The target was the cell division protein SepF, from environmental samples.

Target sequence: MIVHRAVLDDITGIPDILDWLSDGDIVILEMSRLLTAETELKMAVDKIQSFVEADMAGEVIRLGQSRLLLLPSTFDISEGESFAY

Starting antibody Fv, with heavy (HC) and light (LC) chains each numbered sequentially: VH: EVQLVESGGDLVKPGGSLKLSCAASGFTDDWSWESWVRQTPDKRLEWVATILFYGISTYYPDTVKGRFTISRDNAKNTLYLQMSSLKSEDTAMYYCTRRPGAGPESVRATPYWGQGTSVTVSS VL: NIMMTQSPSSLAVSAGEKVTMNCKSSQSIYAKFRKKDVLAWYQQKPGQSPKLLIYWASTRASGVPDRFTGSGSGTDFTLTISSVQTEDLAVYYCHQNYYGAGLTFGGGTKLEIK

Structure prediction before any mutation:
Amino acid sequence: MIVHRAVLDDITGIPDILDWLSDGDIVILEMSRLLTAETELKMAVDKIQSFVEADMAGEVIRLGQSRLLLLPSTFDISEGESFAY
Amino acid sequence: EVQLVESGGDLVKPGGSLKLSCAASGFTDDWSWESWVRQTPDKRLEWVATILFYGISTYYPDTVKGRFTISRDNAKNTLYLQMSSLKSEDTAMYYCTRRPGAGPESVRATPYWGQGTSVTVSS
Amino acid sequence: NIMMTQSPSSLAVSAGEKVTMNCKSSQSIYAKFRKKDVLAWYQQKPGQSPKLLIYWASTRASGVPDRFTGSGSGTDFTLTISSVQTEDLAVYYCHQNYYGAGLTFGGGTKLEIK
């Protein structure tokens, strides 16, 4: 399990974030560059919510105005995975 | 002070169409998950459709996919369900629901339900 | 495709009696980072919409009386009403929201007061 720190410059960065989450990694995502691009921000938020919470049973947590904590699914890890704190 | 109010339920014939509305007021959260859930005459609760707050991603069970469309108008803070090709098994009380989205205080439960609007599909 | 199975389908008790009803999920609904099962209980009184009673399997929603207790873990969950009141006449539903898009409900338990 890896914790990624990433900056989202535009929606083309989303596939890499989703791949990390699919691998069971945690993502701390900075979206400050999108705050003035309202349409692109809405598309990014919708896509992230859809994948993380609907498709993989993960968590999307807001950390202030521009940052997200993205937690992967716990569905496939119930048998033997531990998280370091 | 929060409220969800459904409207648009009616008696329709098989094969007909109907559009339901759900007006929301008093909510201060964003990034919510909004759904239609129906209650059939035998009192079973059945999920019908879900839409994310920004209105791009939508989800349906196979029983209604292709026949029902969920949408929202954020300016009016209103959720819609467009139903077509209605069948007798679509007869139900239709509730709109809202779940708060992303945040440490969010819960994975559905605390907000409207009063429901009745749809009857009959010859 | 997480199925929710409730039992019994109905029961009748006298006011003041203890009631227990059960809910079983077809697979685990445990949220690892929340350290809680994503299981809710709803009460629907005659002529009303469903009302949230319990979430996270055991947390009472705001305004819910102490006589309502949620318990259980893994795939087996229980709602207990310690001293049934006449106003508790309702159908009770369990519900999982492990995947955020769909809402899967149990078939309900009808509680009648003699």
């Amino acid at each position: 399990m890896i914790v990624h720190r990433a900056v989202l410059d535009d929606i083309t960065g989303i596939p890499d974030i989703l791949d990390w989450l699919s691998d069971g990694d945690i993502v701390i995502l900075e979206m400050s560059r999108l705050l003035t691009a309202e349409t692109e921000l809405k598309m990014a938020v919708d896509k992230i919510q859809s994948f993380v919470e609907a498709d993989m049973a993960g968590e999307v947590i807001r950390l202030g105005q521009s940052r997200l904590l993205l937690l992967p699914s716990t569905f496939d890890i119930s048998e033997g995975e531990s998280f370091a704190y | 002070e929060v409220q969800l109010v459904e409207s648009g339920g009616d008696l329709v014939k098989p094969g007909g169409s109907l559009k339901l509305s759900c007006a929301a007021s008093g909510f201060t959260d964003d990034w919510s998950w909004e759904s239609w859930v129906r209650q059939t005459p035998d009192k079973r609760l059945e999920w019908v459709a879900t839409i994310l707050f920004y209105g791009i991603s939508t989800y349906y069970p196979d029983t209604v996919k292709g026949r029902f469309t969920i949408s929202r108008d954020n300016a009016k803070n209103t959720l819609y369900l467009q139903m077509s090709s209605l069948k007798s098994e679509d007869t139900a009380m239709y509730y709109c629901t809202r779940r708060p989205g992303a945040g440490p205080e969010s819960v994975r439960a559905t605390p907000y339900w409207g009063q429901g609007t009745s749809v009857t599909v009959s010859s | 495709n997480i199925m929710m199975t409730q039992s019994p389908s109905s029961l009748a008790v006298s006011a003041g009696e203890k009631v227990t009803m059960n809910c079983k999920s077809s697979q685990s609904i445990y949220a690892k980072f929340r350290k809680k099962d994503v299981l809710a209980w709803y009460q629907q009184k005659p002529g009303q919409s469903p009302k949230l009673l319990i979430y996270w399997a055991s947390t009472r929603a705001s305004g819910v009386p102490d006589r309502f207790t949620g318990s259980g873990s893994g795939t087996d969950f229980t709602l207990t009403i310690s001293s049934v009141q006449t106003e508790d006449l309702a159908v009770y539903y369990c519900h999982q929201n492990y995947y955020g898009a769909g809402l899967t409900f149990g078939g309900g338990t009808k509680l009648e007061i003699k």

All structures here were predicted, and every verdict on binding was computed from them rather than measured.

The first round made HC L52A, which was predicted to be severely damaging. HC Leu52, in CDR-H2, had rested against Asp46, Gln49 and Ser50 on a target helix, and with alanine there the complex could not be modelled reliably. A methyl group probably could not fill the space that leucine had occupied. The starting design remained the incumbent.

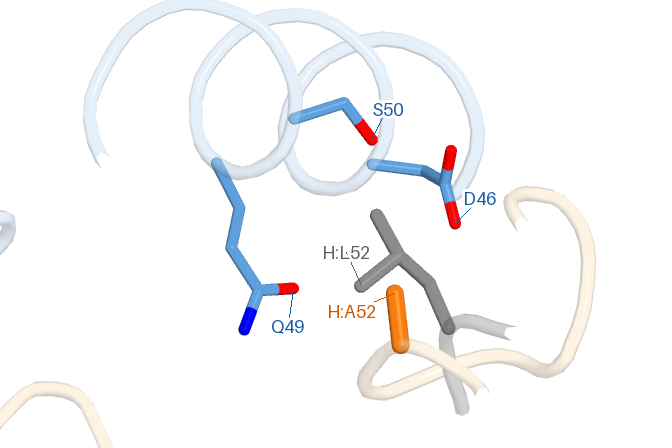
HC L52A beside target Asp46, Gln49 and Ser50, with the old side chain gray, the new one orange and target residues blue. Throughout, dashed lines are the polar contacts of just the one model drawn; the discussion ignores those that don't recur across predictions.

Round two paired HC Y54N with HC A102R, and computed binding went down sharply. HC Tyr54 had lain against Lys42 and Val45 of the helix, while HC Ala102, in CDR-H3, met Val60 on a target strand. No dependable pose emerged, so the lost ring and the added bulk and charge were both suspects.

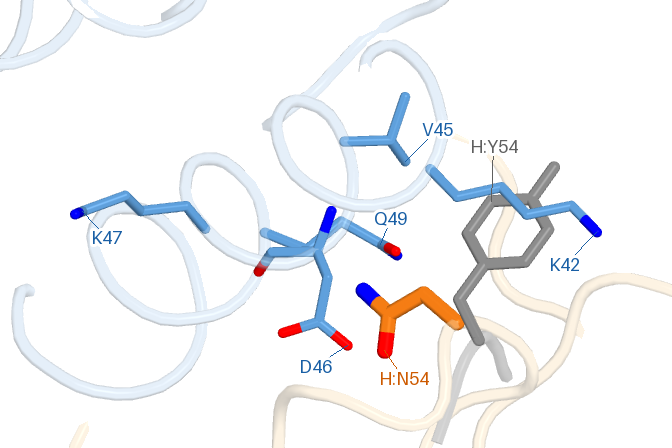
HC Y54N, overlaid on the earlier pose, near target Lys42, Val45 and Asp46.

Next came HC G55S, with a strongly negative predicted effect. HC Gly55 had only grazed target Asp46, yet the serine variant found no convincing placement. So slight a contact did not explain the result; perhaps CDR-H2 needed a backbone conformation that glycine adopts more easily.

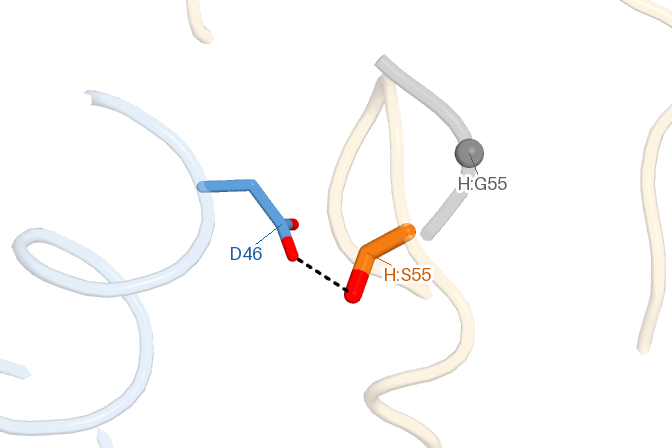
HC G55S next to target Asp46.

HC D30Y and HC L52V, tested together, were expected to reduce affinity greatly. HC Asp30, in CDR-H1, had formed a salt bridge with target Arg62, which tyrosine could not reproduce, and valine offered less reach toward the helix than HC Leu52. The pose became uncertain, and the two effects could not be separated.

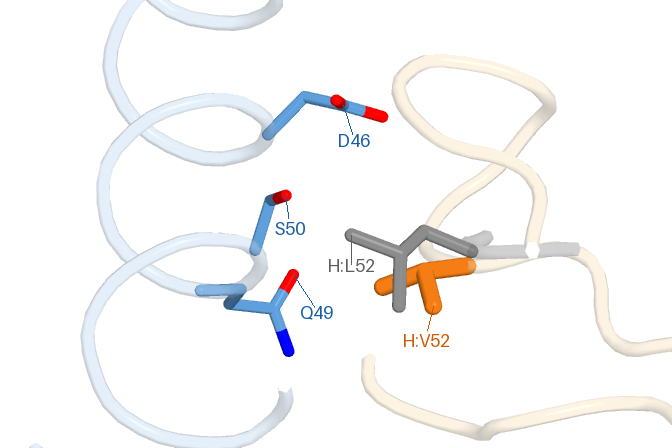
HC L52V, superimposed on the earlier pose, with target Asp46, Gln49 and Ser50.

In round five, HC S57A was predicted to bind far more weakly. HC Ser57 had hydrogen bonded to target Asp46 through both backbone and side chain, and the alanine variant could not be placed with confidence. Since the mutation removed only a hydroxyl, that group's bond to the carboxylate was probably important.

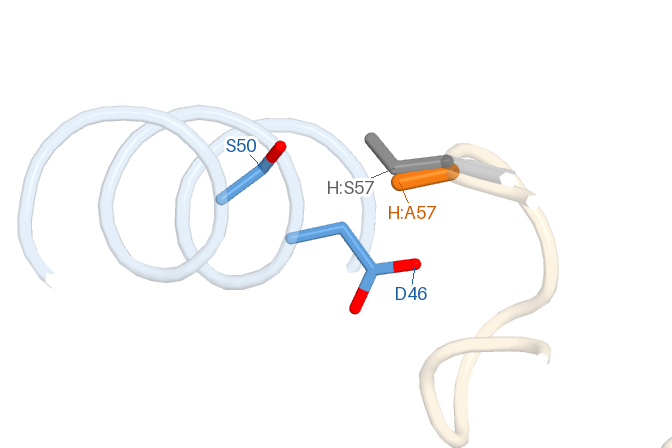
HC S57A with target Asp46 and Ser50.

Combining HC Y54W with HC R108D sent computed binding steeply down. HC Arg108, in CDR-H3, had formed a salt bridge with target Glu59, so aspartate risked turning attraction into repulsion. Tryptophan might also have crowded target Lys42 and Val45, where the tyrosine had sat. There was no trustworthy pose to settle the matter.

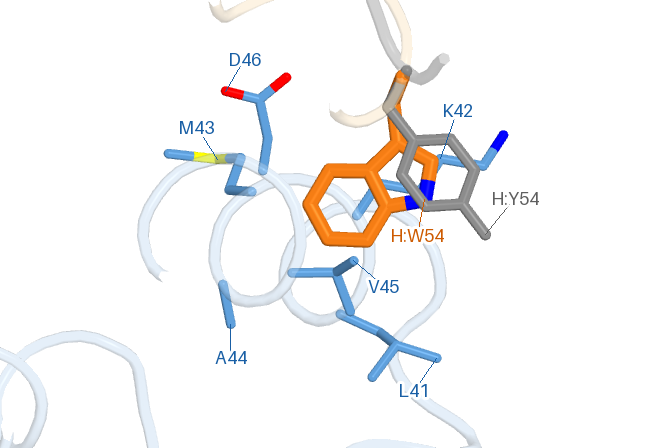
HC Y54W, laid onto the earlier pose, near target Lys42, Val45 and Asp46.

For HC D30N with HC R108A, the predicted effect was negative. The salt bridges to target Arg62 and Glu59 disappeared, and neither neutral replacement kept a stable contact. The binder shifted, and HC Trp31 lost its packing against target Gln49. The charge pairs may have helped position the antibody, though their individual contributions were unresolved.

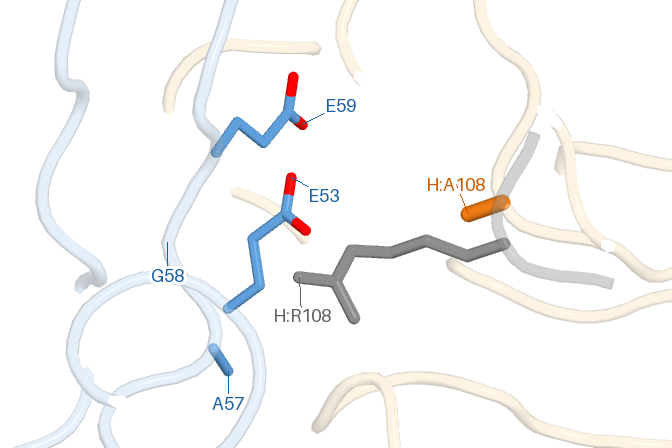
HC R108A with target Glu53, Ala57 and Glu59.

Round eight introduced HC G103V and LC K32N, which together were expected to enhance affinity. HC Val103 only skimmed the target strand at Val60 and Ile61, much as glycine had. In CDR-L1, LC Lys32 had leaned on target Thr74, whereas asparagine brushed Ser73, Phe75 and Asp76.

The more telling changes lay nearby. HC Ala102 gained a backbone-to-backbone hydrogen bond with target Arg62, LC Phe33 packed against target Phe75, and LC Lys35 formed a salt bridge with target Asp76, although HC Trp33 and LC Gly100 lost hydrogen bonds to target Glu53. The loops may have settled more favorably, but neither mutation could be credited alone. Both entered the incumbent.

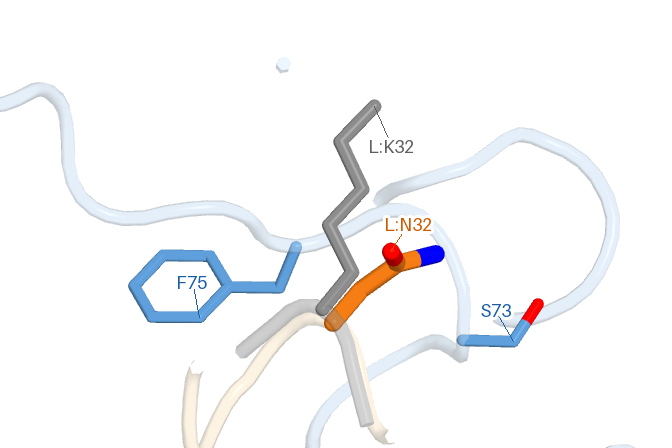
LC K32N near target Ser73 and Phe75, with the old binder laid onto the new pose.

HC Y59T followed and was predicted to be highly damaging. HC Tyr59, in CDR-H2, had hydrogen bonded to Ser50 and packed against Ala54 on the target helix. The variant had no well-defined pose. Threonine retained a hydroxyl, but presumably on too short a side chain to span the gap.

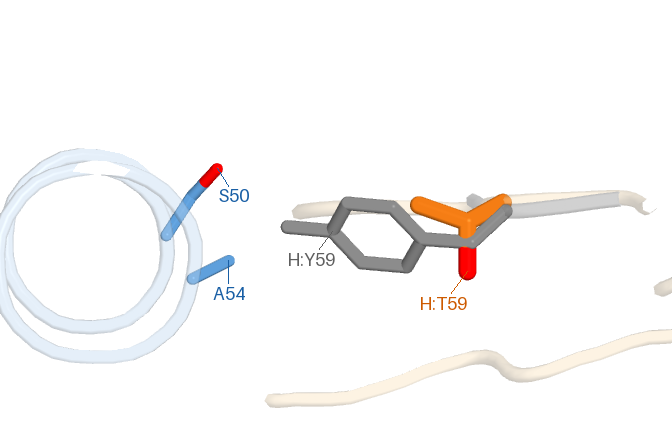
HC Y59T, overlaid on the earlier pose, with target Ser50 and Ala54.

With HC W33N, computed binding fell a long way. The indole of HC Trp33, in CDR-H1, had covered target Gln49 and Glu53, and asparagine offered a hydrogen bond to Gln49 instead. HC Phe53 and HC Ile56 picked up helix contacts, but HC Trp31 lost its backbone bond to Gln49, and HC Leu52 and HC Ala102 lost packing. A small polar group was apparently a poor substitute for a broad ring that may also have supported its neighbors.

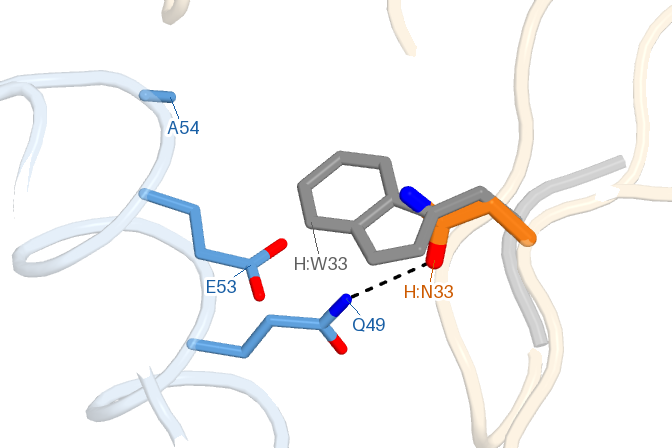
HC W33N against target Gln49, Glu53 and Ala54.

Round eleven tried HC W31L, which was predicted to bind more tightly. HC Trp31 had touched target Met31, Val45, Arg62 and Leu68. Leucine covered less, packing against Gln49 and Arg62, but kept the backbone hydrogen bond to Gln49. HC Trp33 regained its hydrogen bond to target Glu53 and reached Ala54, while HC Arg99 replaced HC Arg108 as the salt-bridge partner of Glu53. HC Ala102 lost its contact with target Val60, and the LC Lys35 salt bridge also went. The smaller side chain plausibly let CDR-H1 sit better against the helix, and the mutation was carried forward.

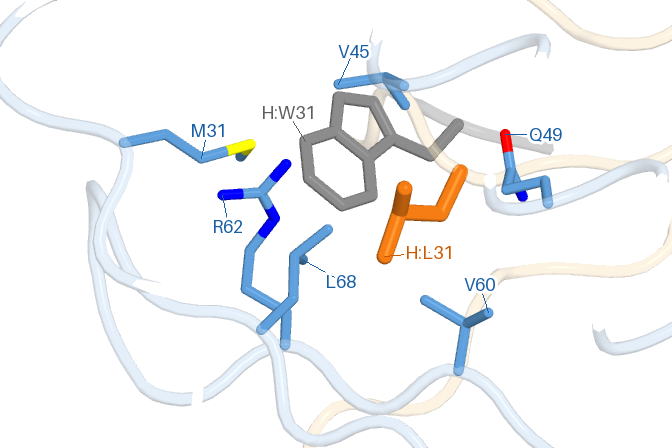
HC W31L among target Met31, Val45, Gln49, Arg62 and Leu68.

The CDR-L3 pair LC Y98W and LC Y99R was predicted to be advantageous. Both tyrosines had touched Ala57, in the target loop after the helix, and both replacements kept that contact. LC Arg99 also packed against target Ala54 and hydrogen bonded to the backbone of Ala54 and Asp55. Arginine suits such a site, since the end of a helix exposes carbonyl oxygens, but its share of the gain was not isolated. Elsewhere, HC Arg108 paired with target Glu59 again and LC Asn32 hydrogen bonded to target Thr74. This variant became the incumbent.

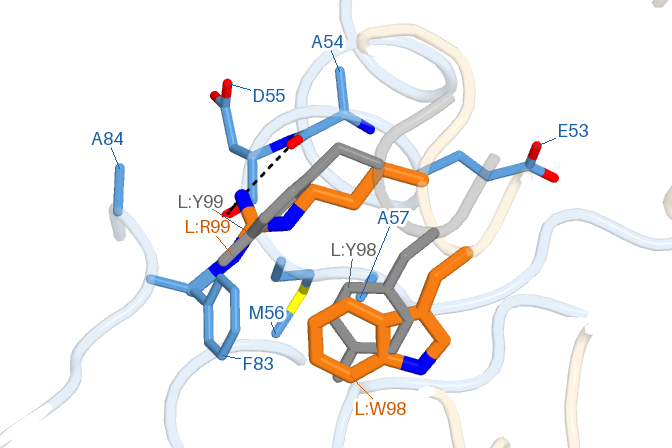
LC Y98W and LC Y99R beside target Ala54, Asp55 and Ala57.

Round thirteen combined HC W33D and HC Y59W, and the predicted effect was heavily negative. HC Asp33 put a negative charge close to target Glu53, where the indole had packed and donated a hydrogen bond. HC Trp59 lay against target Ser50 and Ala54 but lacked the tyrosine's bond to Ser50. HC Leu31 and HC Leu52 lost helix contacts, and LC Asn32 its hydrogen bond. Repulsion was a likely contributor, though either mutation could have hurt.

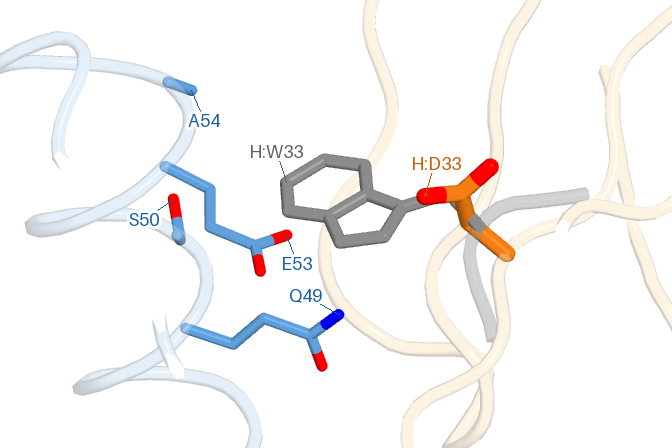
HC W33D with target Gln49, Glu53 and Ala54.

LC N32Y was predicted to be tolerated, leaving computed binding about level. Tyrosine still packed against the target loop at Thr74 but gave up the asparagine's hydrogen bond. Either that bond mattered little or the ring compensated for it. The incumbent kept its asparagine.

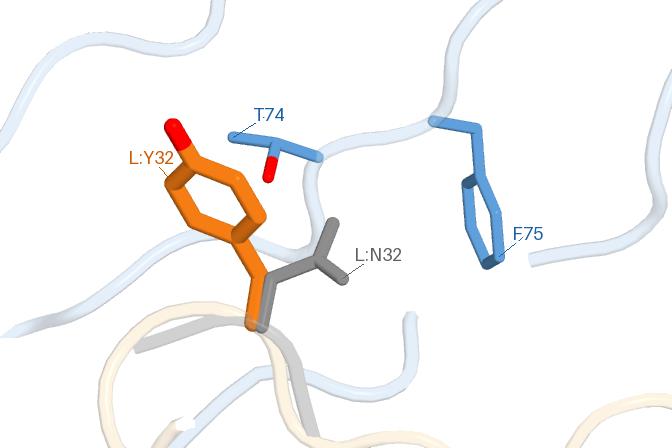
LC N32Y near target Thr74 and Phe75.

HC L31R together with LC N32W was expected to reduce affinity drastically. HC Arg31 retained the leucine's contacts, added packing against target Val45 and hydrogen bonded to the backbone of target Val60. LC Trp32 touched target Thr74 without a hydrogen bond, as tyrosine had. These contacts did not account for so large a drop. Placing a positive charge beside target Arg62 might have been costly, but the tryptophan could not be excluded.

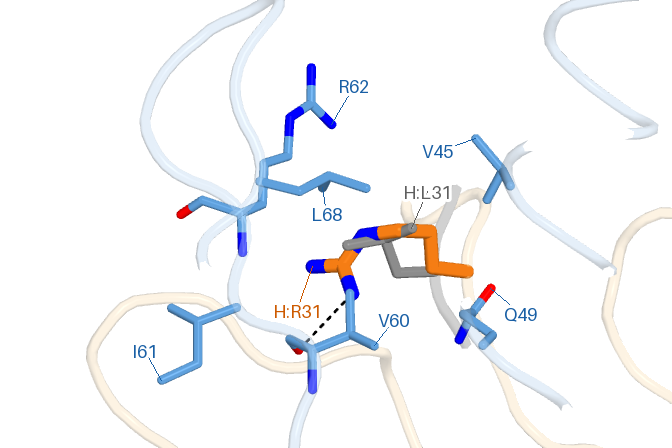
HC L31R among target Val45, Gln49, Val60 and Arg62.

In round sixteen, the variant with HC Y59I and HC A102Y was predicted to bind much more weakly. Isoleucine could not supply the HC Tyr59 hydrogen bond to target Ser50. HC Ala102 had nestled against target Glu59 and Ile61, its backbone bonded to Arg62, which probably left little room for tyrosine. With no reliable model of the complex, both explanations stayed tentative.

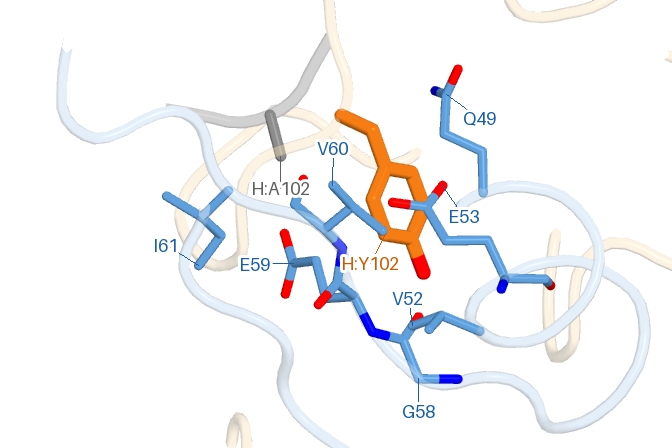
HC A102Y, superimposed on the earlier pose, near target Glu59, Val60 and Ile61.

Computed binding went down for HC W33P with LC F33L. Proline scarcely reached target Gln49 and Glu53 and could not donate the indole's hydrogen bond. LC Phe33 had spread across a largely nonpolar target patch of Met1, Ile26, Leu71, Pro72 and Thr74; leucine kept only Leu71 of these, and met Glu59 and Phe75 instead. HC Leu31 traded packing on target Gln49 and Arg62 for Val45, and LC Asn32 lost its hydrogen bond. Removing either aromatic surface could have caused the decline.

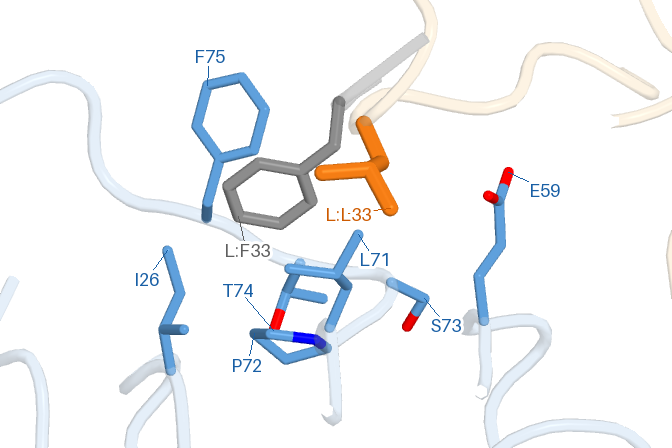
LC F33L with target Ile26, Glu59, Leu71, Pro72 and Phe75.

Round eighteen made HC Y54T, and the predicted effect was positive. Where tyrosine had packed against target Lys42 and Val45, threonine kept Lys42 and both touched and hydrogen bonded to Asp46. HC Phe53 took over Val45, HC Ile56 reached Lys42 and HC Leu31 met target Val60, although HC Trp33 and HC Leu52 shed some helix packing. A short hydroxyl-bearing side chain seemed well matched to Asp46. The result also showed that a ring was dispensable here, so its loss was unlikely to explain round two by itself. The mutation was retained.

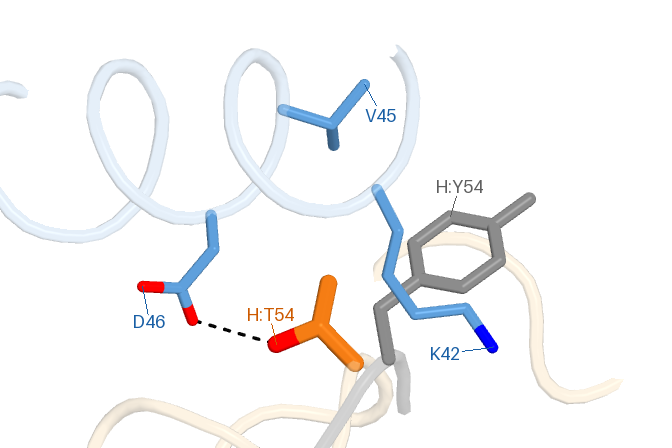
HC Y54T beside target Lys42, Val45 and Asp46.

That last incumbent was the best design overall, carrying HC W31L, Y54T and G103V with LC K32N, Y98W and Y99R. Its interface was modelled confidently, and it was predicted to bind far more tightly than the starting design.

Final sequence: VH: EVQLVESGGDLVKPGGSLKLSCAASGFTDDLSWESWVRQTPDKRLEWVATILFTGISTYYPDTVKGRFTISRDNAKNTLYLQMSSLKSEDTAMYYCTRRPGAVPESVRATPYWGQGTSVTVSS VL: NIMMTQSPSSLAVSAGEKVTMNCKSSQSIYANFRKKDVLAWYQQKPGQSPKLLIYWASTRASGVPDRFTGSGSGTDFTLTISSVQTEDLAVYYCHQNWRGAGLTFGGGTKLEIK

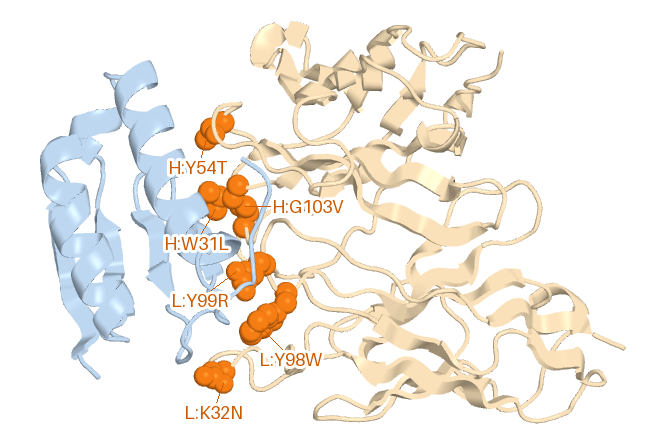
The final complex, with the target pale blue, the binder pale orange and side chains that differ from the start as orange spheres.

Taken together, the predictions favored a close fit along the target helix from Lys42 to Ala54. Asp46 was best served by the hydroxyls of HC Thr54 and HC Ser57, with HC Leu52 packed alongside and glycine kept at HC position 55. Farther along, the preferred arrangement had HC Leu31 against Gln49, HC Trp33 covering and hydrogen bonding to Glu53, and HC Tyr59 reaching Ala54.

On the target strand, the favored designs offered opposite charges, with HC Asp30 facing Arg62 and LC Arg34 facing Glu59, while a small HC Ala102 bonded backbone to backbone. They also placed LC Trp98 and LC Arg99 at the end of the helix and LC Phe33 on the nonpolar patch around Leu71. LC position 32 accepted either asparagine or tyrosine.

The predictions argued against trimming HC Leu52, Ser57, Trp33 or Tyr59, or replacing HC Gly55. Less firmly, because the evidence came from paired mutations, they disfavored bulk at HC position 102, loss of the salt bridges, acids near target Glu53 or Glu59, and a positive charge beside target Arg62.